User: What is the target, and where does the binder sit?

Reply: It is a DUF1320 domain-containing protein, possibly just one domain of it. The binder, a nanobody, covers a largely helical, acidic patch near its N-terminus.

User: Here are the sequences, each numbered sequentially, without an antibody scheme.

Target: MYITEVDYRTAITSEEQAVISEHPDEWQAAERVAIELASGYLRARYDVEATFAQRGMERNPLLVQVIVHLALYQMLHRLPYQMGYERYKELYDNAIQWLVDVQKGVNNPNLPSPTNPGTGKPNGLETIRSGGLKKNTYHY

Starting nanobody: QVQLVESGGGLVQAGGSLRLSCAASGFTVSDYLMAWYRQAPGKEREWVAAITSEDDVTKYADSVKGRFTISRDNAKNTVYLQMNSLKPEDTAVYYCYVRIDDEYWGQGTQVTVSA

Predicted structure:
Amino acid sequence: MYITEVDYRTAITSEEQAVISEHPDEWQAAERVAIELASGYLRARYDVEATFAQRGMERNPLLVQVIVHLALYQMLHRLPYQMGYERYKELYDNAIQWLVDVQKGVNNPNLPSPTNPGTGKPNGLETIRSGGLKKNTYHY
Amino acid sequence: QVQLVESGGGLVQAGGSLRLSCAASGFTVSDYLMAWYRQAPGKEREWVAAITSEDDVTKYADSVKGRFTISRDNAKNTVYLQMNSLKPEDTAVYYCYVRIDDEYWGQGTQVTVSA
């Protein structure tokens, strides 16, 4: 799986983790939804298959956090209401905003891309730079 | 390789006790949340109990609270389910569970509680 149990420990307490463990199939389904949701924003600029095939330290830590926050929101009905609703909604909204910024090219995270599969950085001609240098300004 | 092996099931009269064991290999049981599930014939698998990785927070299904105790022996890399005051509705196959990089389930151990 792309997301590990350890990845949640920055976002939830041990008691909340125990609640989530009550429904492992539902929890994995929430992660699949989160990955599909994120993929919809990423696919235009990045190789989502290669991105979500990454494991361990190869993963982008911001994207890991984004997927965790999206997945927790899918599980909101299982989490304690008194402490969590507004916090999880805020985490979700921030995760969506990050994905929107990546989709628009405002943020360019280190993820695999069609032009740079080893590092995930897009080449300079595919970034949000207006005007570009396609007219060969620096080659003769 | 991650493996979970349950043992300790059997036939017991109502009001009796059993202790289930889940021997783990390929990981350290204190590093992850460990859980027990059960499945009765013709029913969906249901969660029974969990113990968390670092602070040993325990949680129980309402149907077993006060009768069952989950525990961990780190020296033996083993998780236990002490089942007391057993009822016929506790009859099921009991599974040990851990989530690491994937979900892992044991093969299950049969518990049968006769009236």

How are its substitutions judged?

Reply: Each design is compared with the template, the best design so far. All structures and binding changes are computed, not measured.

User: What does D102→V do in CDR3?

Reply: Computed binding goes down sharply. D102 only grazes target M1, yet with valine the nanobody cannot be placed reliably. Contacts don't explain this; perhaps a β-branched residue distorts the loop.

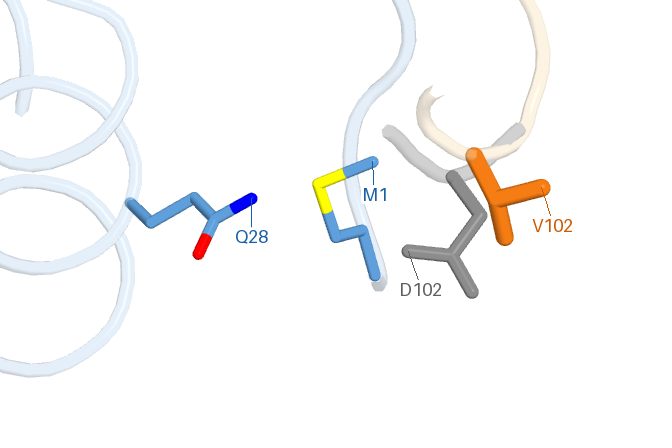
D102→V near target M1 and Q28, with the old side chain gray, the new orange and target residues blue. Here and below, any dashes link polar atoms that lie close in one sampled model; the description keeps to bonds found in a majority of the models.

User: And D101→K + D102→E?

Reply: The pair is predicted to be strongly deleterious. Both aspartates lie at the interface's edge, by the target's N-terminus. The variant has no dependable binding mode, and neither substitution can be singled out.

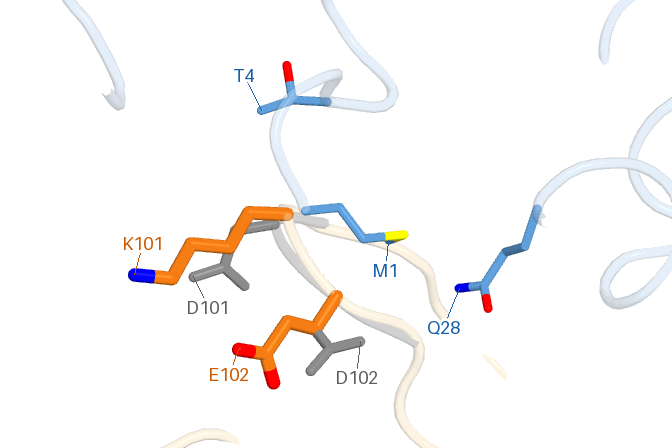
D101→K + D102→E, overlaid on the template's pose, near target M1, T4 and Q28.

User: What about R99→N, also in CDR3?

Reply: Predicted binding is weaker. R99 lies against target M1, hydrogen-bonds to I3's backbone and forms a salt bridge with E31. Short, neutral asparagine keeps none of this, suggesting that reach and charge matter. Binder I100 also loses its backbone hydrogen bond to target E5, though binder L33 gains one.

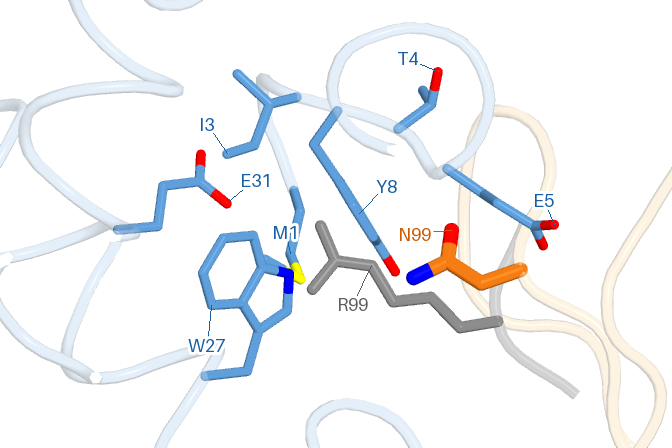
R99→N near target M1, I3 and E31.

User: Y97→M + D101→W?

Reply: Computed binding drops steeply, leaving the placement uncertain. These CDR3 residues only brush the target, Y97 at P24 and D101 at M1 and T4, so their contacts offer little explanation.

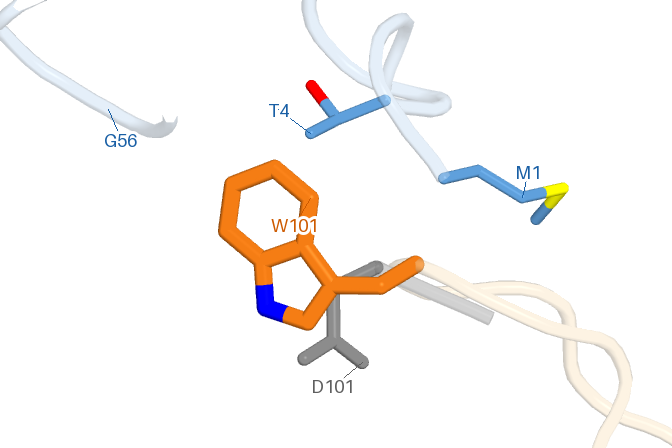
D101→W, overlaid on the template's pose, near target M1 and T4.

User: How does T52→E fare in CDR2?

Reply: It is predicted to be highly deleterious, with no reliable pose. T52 rests against target S14. Glutamate may be too long there, or be repelled by target E15.

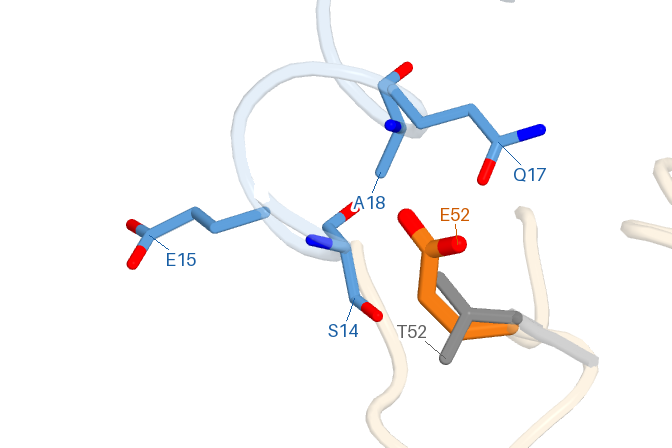
T52→E, overlaid on the template's pose, near target S14 and E15.

User: L33→I + V57→L?

Reply: Predicted binding is much weaker. In CDR1, L33 nestles against target Q17, A18 and S21, while CDR2's V57 meets S14. Both positions stay hydrophobic, yet no clear pose emerges, so shape probably matters at one or both.

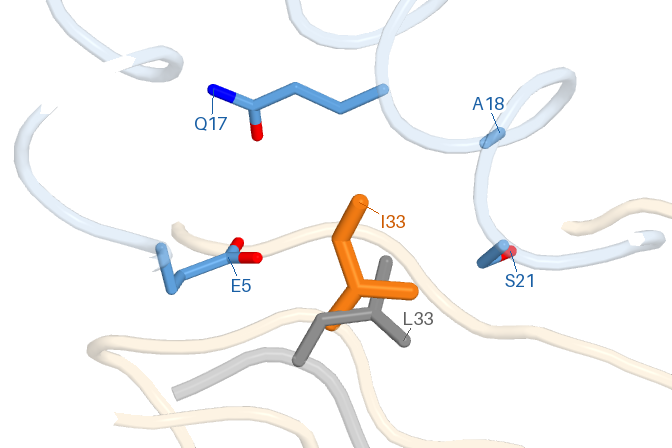
L33→I near target Q17, A18 and S21.

User: And L33→I + R99→W?

Reply: Computed binding falls heavily, without a trustworthy pose. The pair reshapes the side chain facing target Q17 and removes the charge that pairs with target E31; either could be responsible.

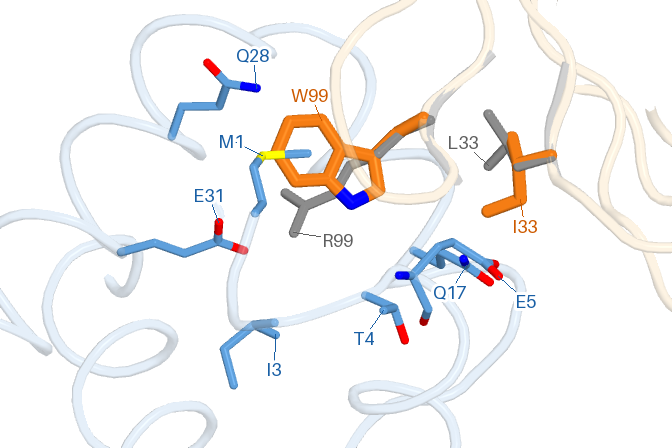
L33→I + R99→W, overlaid on the template's pose, near target Q17 and E31.

User: What does R99→Y do alone?

Reply: This is predicted to be strongly deleterious, and the nanobody finds no settled position. Tyrosine has bulk but, like asparagine, cannot form a salt bridge with target E31.

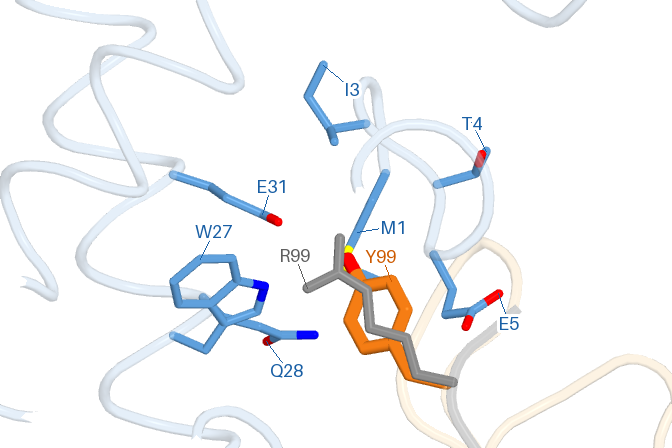
R99→Y, overlaid on the template's pose, near target I3 and E31.

User: V57→F?

Reply: Computed binding goes up. Valine reaches only target S14, whereas the ring also covers E15, plausibly burying more of the helix. Binder Y32 gains packing on target E5, while binder L33 and K59 lose theirs on target A18 and V19, respectively. This becomes the template.

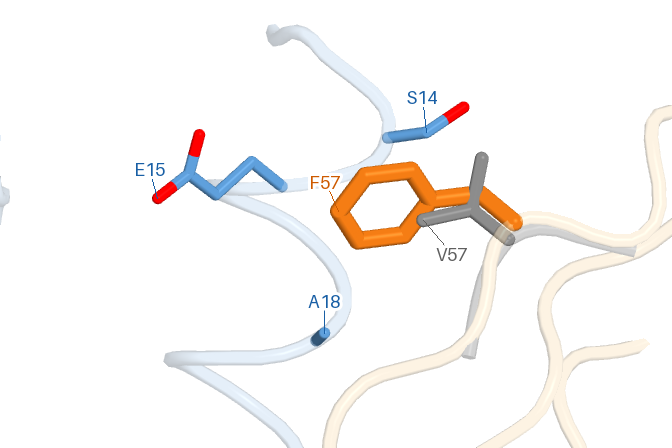
V57→F near target S14, E15 and A18.

User: What about S53→L in CDR2?

Reply: Predicted binding weakens. Serine hydrogen-bonds to target R9, while leucine can only lean against it, probably a poorer match for a charged group.

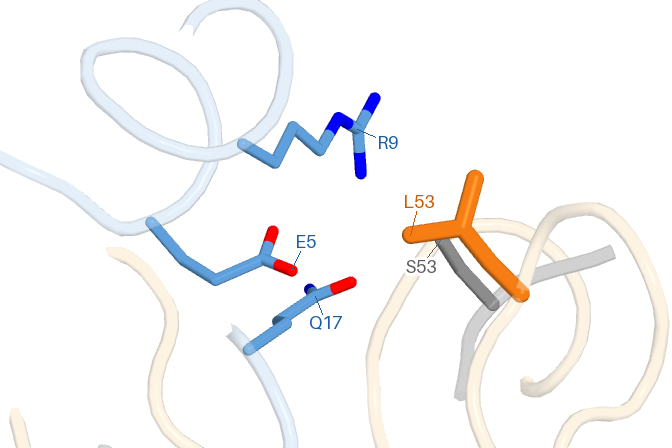
S53→L near target R9 and Q17.

User: D55→Q + R99→W?

Reply: Together they are predicted to be very deleterious. CDR2's D55 hydrogen-bonds to target S14; glutamine makes no lasting contact, though binder E54 gains a backbone hydrogen bond there. Tryptophan spreads over target I3, T4, E5, Y8 and W27 but gives up arginine's bonds to I3 and E31. Broad packing apparently cannot offset the combined polar losses.

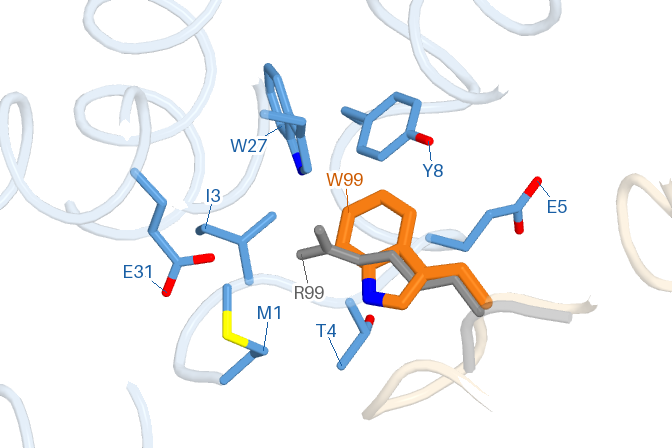
R99→W near target I3, Y8, W27 and E31.

User: And D102→G?

Reply: It is predicted to be neutral, so the template stays. Glycine skims target M1 as aspartate does, with small packing shifts elsewhere. The side chain seems dispensable here, and glycine may allow a loop shape that valine resists.

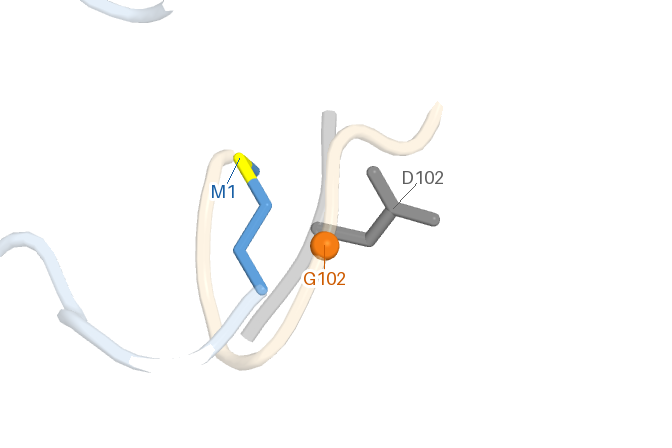
D102→G near target M1.

User: Y32→F + S53→N?

Reply: Computed binding is about unchanged, and neither is kept. CDR1's Y32 loosens its hold on target E5 as phenylalanine, and N53 loses serine's hydrogen bond to target R9. That bond alone therefore may not explain leucine's result; staying small and polar may matter more.

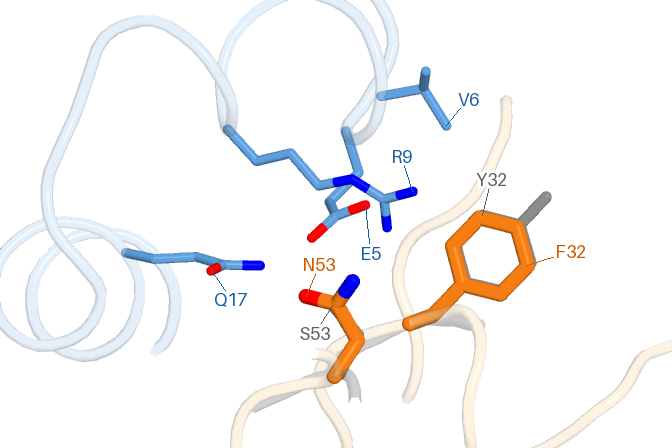
Y32→F + S53→N near target E5, V6, R9 and Q17.

User: What does L33→I do by itself?

Reply: Predicted binding is far weaker. Leucine sits against target Q17 and S21. Isoleucine keeps Q17 but trades S21 for packing and a backbone hydrogen bond at E5. Branching nearer the backbone seems to spoil the fit, which could also account for the earlier pairs containing it.

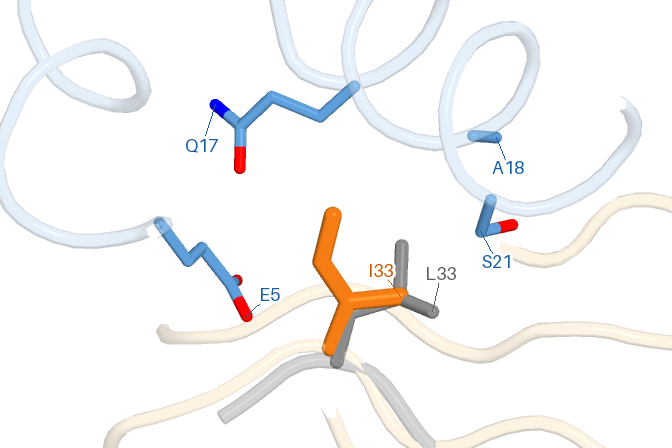
L33→I near target E5, Q17 and S21.

User: L33→E + Y97→Q?

Reply: Computed binding plunges, and no convincing pose remains. Glutamate puts a charge where leucine meets target Q17 and S21, which is probably costly, but losing the ring beside target P24 may contribute.

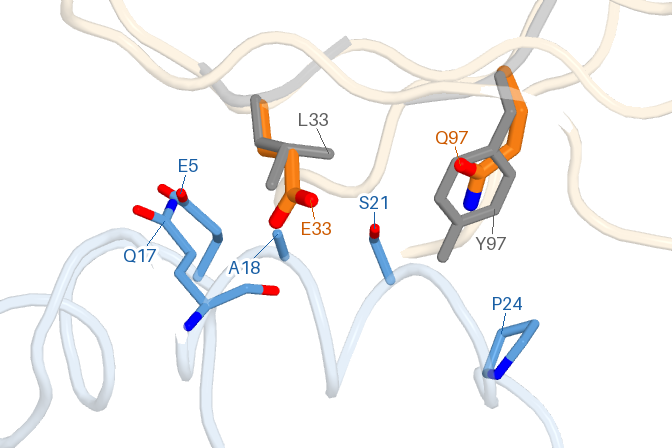
L33→E + Y97→Q, overlaid on the template's pose, near target Q17, S21 and P24.

User: How about T28→S + E103→N?

Reply: The pair is predicted to be beneficial and becomes the template. CDR1's position 28 makes no sustained contact either way. In CDR3, E103 lies near the like-charged target D25; asparagine removes that repulsion and hydrogen-bonds to target Q28. Binder D102 also bonds to Q28, Y97 settles onto target P24, and R99 shifts its packing from target M1 to E5. Charge relief is the likeliest cause, though neither substitution is tested alone.

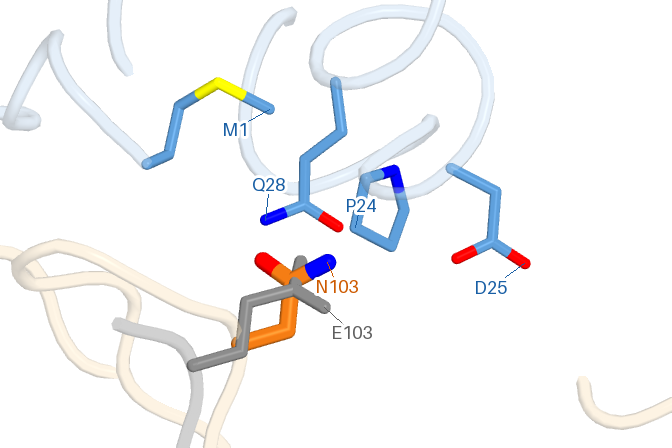
E103→N near target P24, D25 and Q28.

User: L33→F + D101→L?

Reply: Predicted binding is considerably weaker. Phenylalanine keeps target S21 but swaps Q17 for E5. Position 101 loses its backbone hydrogen bond to target M1, and binder I100 its own to E5. Either substitution may be pulling CDR3 away from the target's N-terminus.

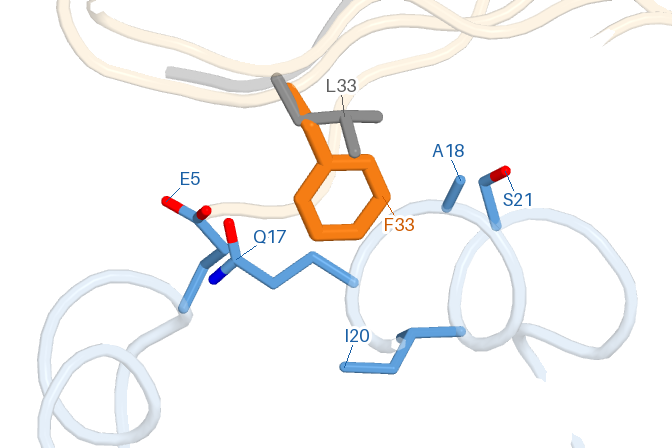
L33→F near target E5, Q17 and S21.

User: And Y32→W + F57→V?

Reply: Computed binding goes down markedly. Tryptophan adds target T4 to tyrosine's contact with V6, but valine gives up target E15, and binder I100 loses its backbone bond to target E5. The reversal at 57 fits phenylalanine's earlier gain, although tryptophan may share the blame.

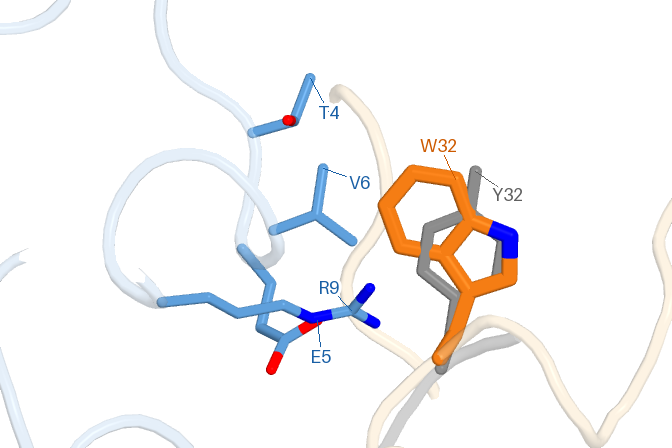
Y32→W near target T4, E5 and V6.

User: Which design comes out best?

Reply: The one carrying T28→S + V57→F + E103→N. Its predicted binding is far stronger than the start's, with moderate confidence in the modelled interface.

Its sequence: QVQLVESGGGLVQAGGSLRLSCAASGFSVSDYLMAWYRQAPGKEREWVAAITSEDDFTKYADSVKGRFTISRDNAKNTVYLQMNSLKPEDTAVYYCYVRIDDNYWGQGTQVTVSA

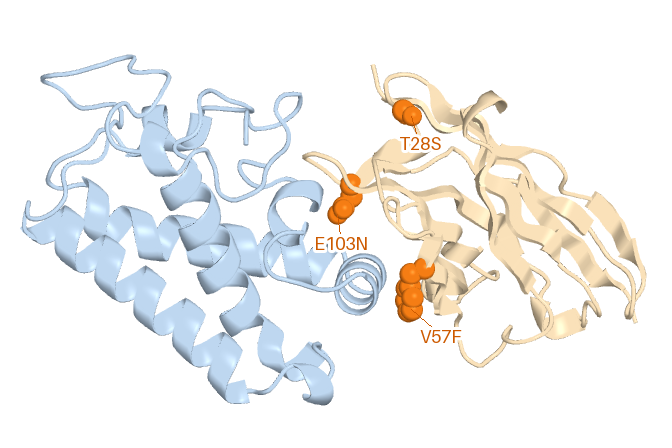
The final complex, with the target pale blue, the binder pale orange and side chains differing from the start as orange spheres.

User: So what does this target want from a binder?

Reply: The predictions favor leucine at 33 against target Q17 and S21, an aromatic ring at 57 over S14 and E15, and arginine at 99 reaching I3 and E31. They also favor small polar residues at 52 and 53, and probably a neutral hydrogen-bonding one at 103, facing target Q28.

The modelled interface further rests on backbone bonds from binder I100 and D101 to target E5 and M1. Salt bridges join binder E54 and K59 to target R9 and E22, and framework Y37 and W47 meet target S21 to P24, though these four binder positions are untested.

The predictions argue against isoleucine at 33, uncharged replacements at 99, leucine at 53, valine at 102, and acidic side chains at 52 or, probably, 103, close to the target's own negative charges.